# Antibody variants at a helical surface of sporulation initiation phosphotransferase F

The binder, an antibody Fv, covers one helix of bacterial sporulation initiation phosphotransferase F and the loops beside it. The helix exposes several nonpolar side chains, bordered by polar and charged residues. All structures and outcomes here are computational predictions, not measurements.

Target sequence: MARILLVDDEPSVRLFYSAVLADEGYDVVEAPSGAEALRLLDAEPPDLIVLDIRLRSQSGLELLQHIASHPARVPVIILTAYASFQDDYTTWLAESYVLKSSDPTEFLAEVHRVLDRRMGRSANLPLRPRNTVSDALFPPSS

Starting Fv: VH: QVQLVQSGAEVKKPGASVKVSCKAFGYISPYTIIHWVRQAPGQGLEWVGWIVFGFSTARYAQKFQGRVTMTRDTSISTAYMELSRLRSDDTAVYYCARMEPFEGAKLDSWGQGTMVTVSS VL: DIQMTQSPSSVSASVGDRVTIACQASQYVDYKLNWYQQRPGKAPQLLIYKADELASGVPSRFSGSGSGTDFTLTINSLQPEDFATYYCQQAGSDPYTFGGGTKLEIK

Numbering is sequential along each chain. Each candidate is compared with the parent sequence, the best design so far.

## The helix face and its preceding loop

Heavy-chain V52M + light-chain Y28E ranks far worse. In the parent, Val52 rests against target Leu15, Phe16 and Ala19, while Tyr28 has no stable contact. The candidate cannot be placed reliably on the target. A longer methionine may crowd the helix, but neither mutation is tested alone.

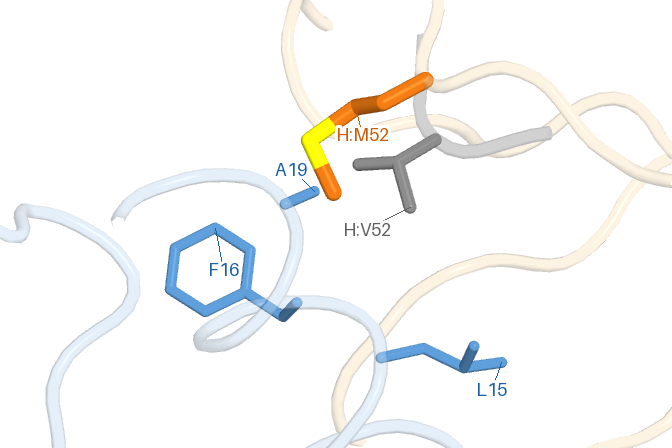
Heavy-chain V52M beside target Leu15, Phe16 and Ala19, with the old side chain gray, the new one orange and target residues blue. Throughout, dashed lines are the polar contacts of just the one model drawn; the description keeps to bonds found in a majority of the models.

Light-chain K32Y is computed to be favorable and is carried forward. Lys32 only grazes target Glu10, whereas tyrosine hydrogen-bonds to Glu10 and the Asp9 backbone and lies against Pro11. The ring plausibly fits this loop better than a flexible lysine. The binder also shifts, moving heavy-chain Trp50 from target Pro11 and Ser12 toward Ala19.

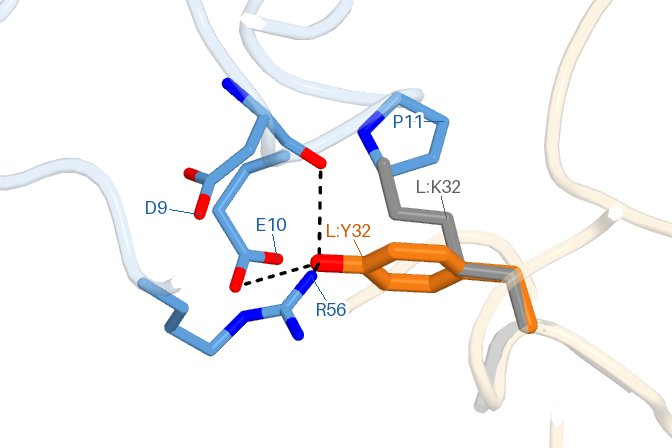
Light-chain K32Y near target Asp9, Glu10 and Pro11, with the old binder overlaid on the new pose.

For heavy-chain I33Q, predicted affinity is much lower. Ile33 contacts target Leu15, and with glutamine no dependable binding mode emerges. A polar amide probably suits this nonpolar contact poorly.

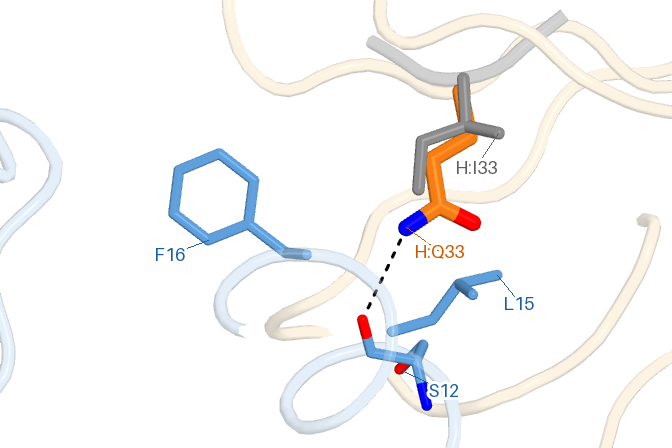
Heavy-chain I33Q with target Ser12, Leu15 and Phe16.

Light-chain Y96L leaves the ranking essentially unchanged and is not retained. Tyr96 touches target Leu15, while leucine makes no persistent contact, suggesting that this interaction contributes little.

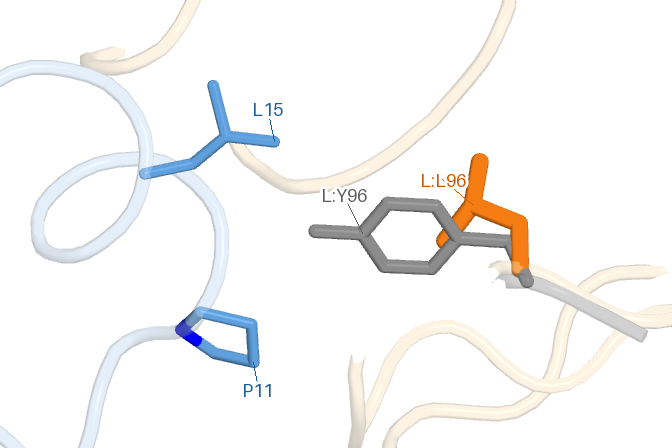
Light-chain Y96L near target Pro11 and Leu15.

The predicted effect of heavy-chain F102N + light-chain Y32I is strongly negative. Phe102 ordinarily nestles among target Val13, Phe16, Tyr17 and Ser101, and Tyr32 engages the target loop from Asp9 to Pro11. Without both rings, the binder's placement is uncertain. Lost packing is a likely cause, though the two contributions cannot be separated.

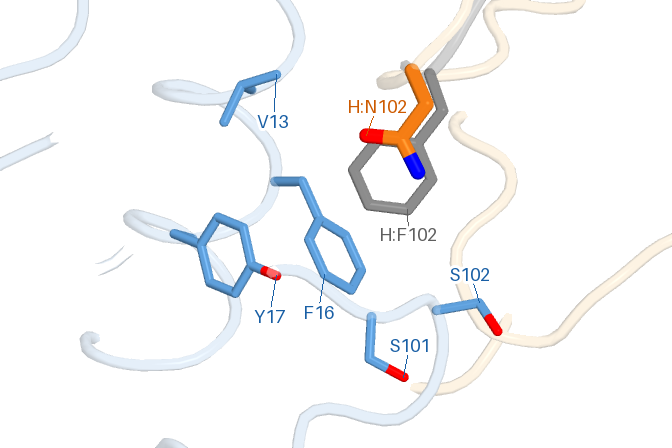
Heavy-chain F102N among target Val13, Phe16, Tyr17 and Ser101.

## The two ends of the helix

Heavy-chain F55Y + light-chain Y32F ranks better and becomes the parent sequence. Tyr55 keeps the contacts with target Val20 and Asp23 but loses Phe16. Phe32 stays against target Pro11 and, lacking a hydroxyl, gives up both hydrogen bonds. These contact losses do not explain the gain.

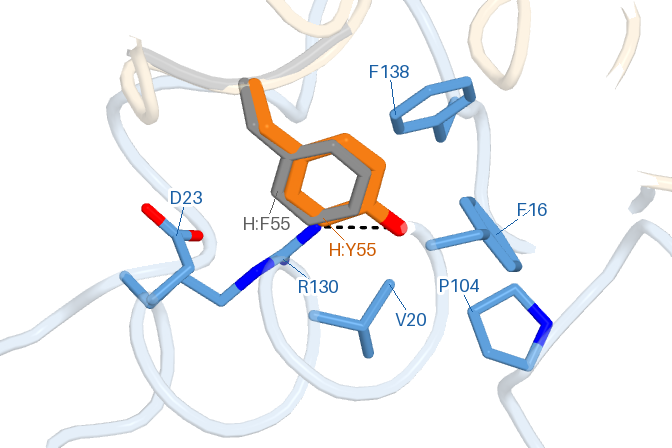
Heavy-chain F55Y near target Phe16, Val20 and Asp23, with the old binder overlaid on the new pose.

Heavy-chain G54M + light-chain F32W is computed to be neutral, so the parent stands. Neither glycine nor methionine at position 54 steadily engages the target. Trp32 keeps the target Pro11 contact, adding Glu10 and a hydrogen bond to the Asp9 backbone. Losses elsewhere may offset this: heavy-chain Ala105 leaves target Ser12, and heavy-chain Phe102 leaves target Ser102.

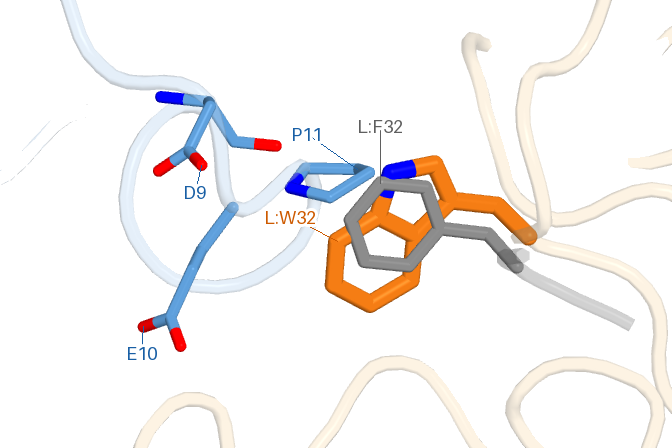
Light-chain F32W beside target Asp9, Glu10 and Pro11.

Heavy-chain Y55H + light-chain Y96T is inferior by the score. His55 retains target Val20 but not Asp23, and Thr96 loses target Leu15. The hydrogen bond from the light-chain Gly92 backbone to target Arg14 also disappears. The smaller side chains may together cover too little of the helix.

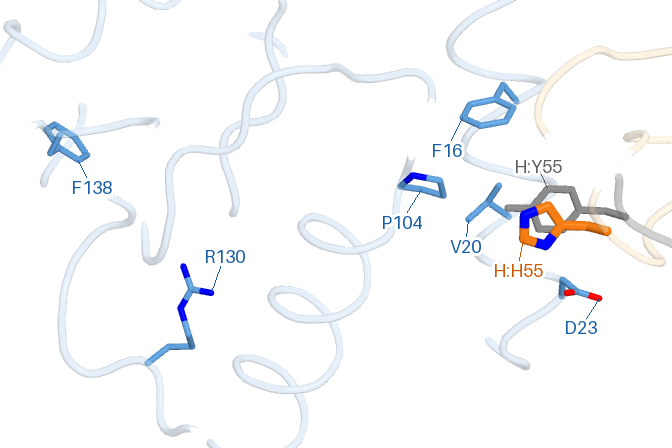
Heavy-chain Y55H with target Phe16, Val20 and Asp23.

With light-chain G92H, predicted affinity is about the same, and glycine stays. Both residues hydrogen-bond to target Arg14 through the backbone, which may explain the tolerance. A new bond from light-chain Tyr96 to the target Pro11 backbone brings no evident benefit.

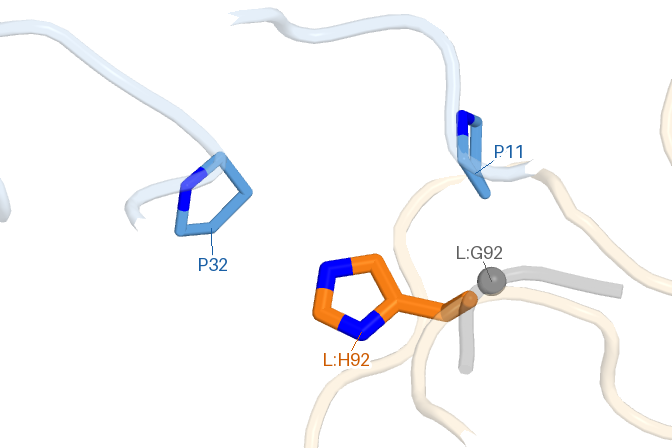
Light-chain G92H with target Pro11 and Pro32.

Light-chain F32Y ranks level with the parent, which keeps Phe32. Tyrosine preserves the target Pro11 contact and restores the hydrogen bonds to Asp9 and Glu10, which perhaps only repay the cost of displacing water. The ring thus seems more important than its hydroxyl, pointing to heavy-chain F55Y as the source of the earlier paired gain.

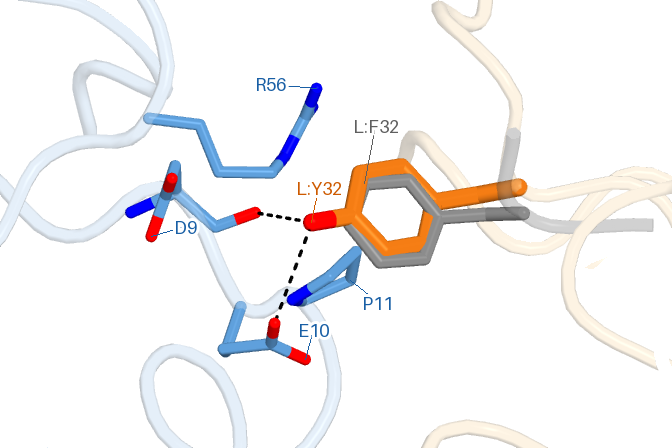
Light-chain F32Y near target Asp9, Glu10 and Pro11.

## Around target Phe16 and the outer loops

The predicted effect of heavy-chain Y31S is positive, and it joins the parent sequence. Serine touches target Phe16 and Ser102, as tyrosine does. Elsewhere, heavy-chain Tyr55 reaches target Pro104, heavy-chain Phe102 reaches target Lys100, and light-chain Asp94 meets target Leu15. Removing bulk may let the surrounding loops settle closer.

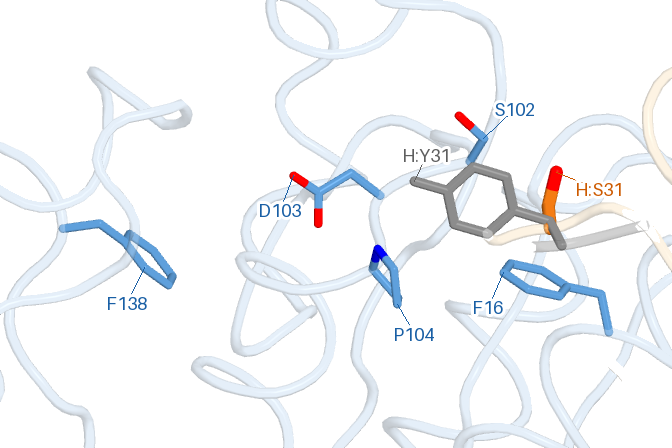
Heavy-chain Y31S beside target Phe16, Ser102 and Pro104.

Heavy-chain Y55F + light-chain Y31A is comparable by the score and is not adopted. Phe55 keeps target Val20 and Pro104 and adds Phe16, while Ala31 loses the tyrosine's contact with target Arg56. The two effects may be small, or may cancel.

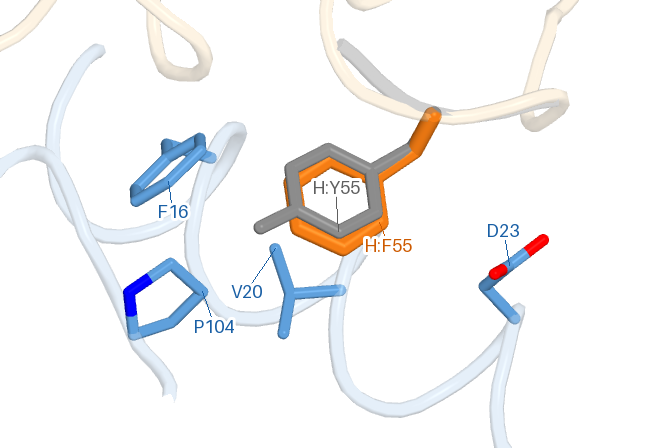
Heavy-chain Y55F among target Phe16, Val20, Asp23 and Pro104.

Heavy-chain T57D + P101L is computed to be unfavorable. Thr57 hydrogen-bonds to target Asp23 and the Ala19 backbone. Aspartate still touches Ala19 but loses both bonds, and its charge may repel Asp23. Leu101 keeps target Ser12 and Phe16 and adds Val13, but lacks proline's backbone hydrogen bond to Ser12. The binder shifts, also breaking the bond between heavy-chain Ser56 and target Asp23. Either mutation could be responsible.

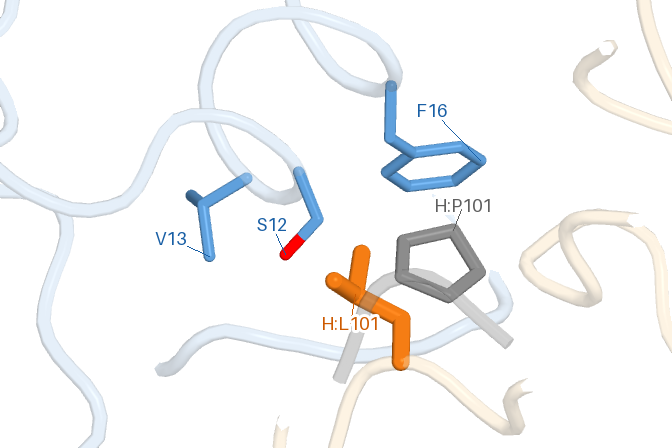
Heavy-chain P101L with target Ser12, Val13 and Phe16.

Heavy-chain S31W ranks worse. Tryptophan contacts the same target residues as serine, Phe16 and Ser102, but heavy-chain Phe102 loses target Ser101 and Ser102. Since serine also outranks tyrosine here, a large ring probably hinders neighboring packing.

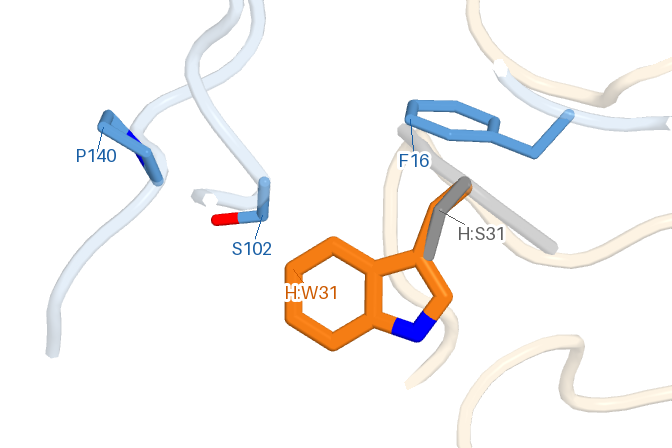
Heavy-chain S31W near target Phe16 and Ser102, with the old binder overlaid on the new pose.

Heavy-chain S56R + light-chain Y31I makes little difference to predicted affinity, and the parent is kept. The new arginine preserves a hydrogen bond to target Asp23, using its backbone, but forms no salt bridge there. Ile31 loses the tyrosine's contact with target Arg56. A salt bridge gained between heavy-chain Arg59 and target Glu30 may compensate.

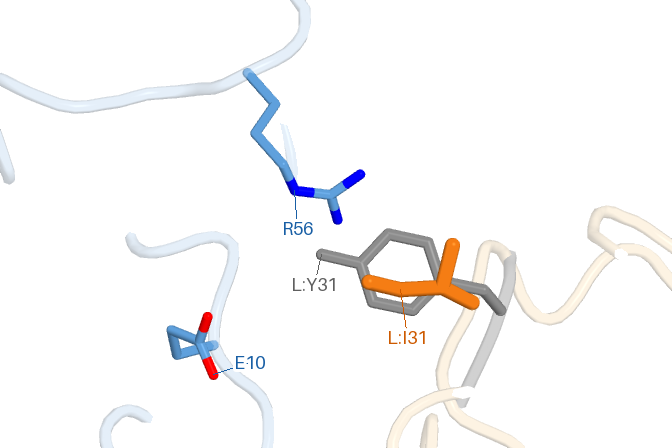
Light-chain Y31I with target Glu10 and Arg56.

## The interface as a whole

The best design carries heavy-chain Y31S + F55Y and light-chain K32F. It ranks far better than the starting Fv, and its interface is predicted with confidence.

Final Fv: VH: QVQLVQSGAEVKKPGASVKVSCKAFGYISPSTIIHWVRQAPGQGLEWVGWIVFGYSTARYAQKFQGRVTMTRDTSISTAYMELSRLRSDDTAVYYCARMEPFEGAKLDSWGQGTMVTVSS VL: DIQMTQSPSSVSASVGDRVTIACQASQYVDYFLNWYQQRPGKAPQLLIYKADELASGVPSRFSGSGSGTDFTLTINSLQPEDFATYYCQQAGSDPYTFGGGTKLEIK

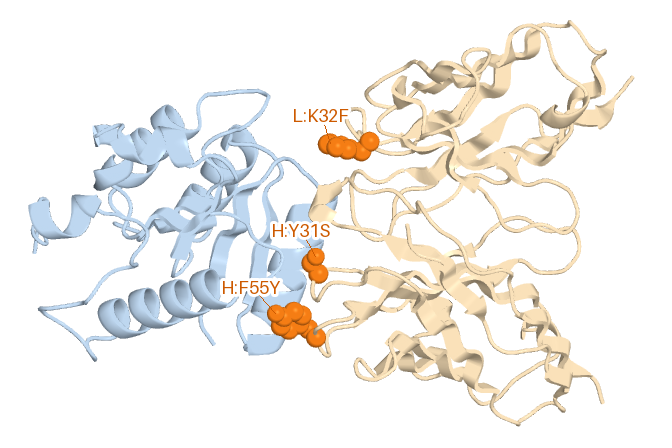
The final complex, with the target pale blue, the binder pale orange and side chains that differ from the start as orange spheres.

The predictions favor nonpolar coverage of the target helix around Leu15 and Phe16, supplied by heavy-chain Ile33, Trp50, Val52 and Phe102. They also favor an aromatic ring at light-chain position 32 against target Pro11, a small residue at heavy-chain position 31, and tyrosine, or possibly phenylalanine, at heavy-chain position 55 against target Val20. Hydrogen bonds frame this patch, from heavy-chain Ser56 and Thr57 to target Asp23 and from the backbones of heavy-chain Pro101 and Ala105 to target Ser12.

The clearest things to avoid are a polar amide at heavy-chain position 33 and a bulky ring at heavy-chain position 31. Paired mutations also argue, less directly, against lengthening heavy-chain Val52, making heavy-chain Phe102 small and polar, or placing an acid near target Asp23. Extra hydrogen bonds at the light-chain edge do not by themselves raise predicted affinity.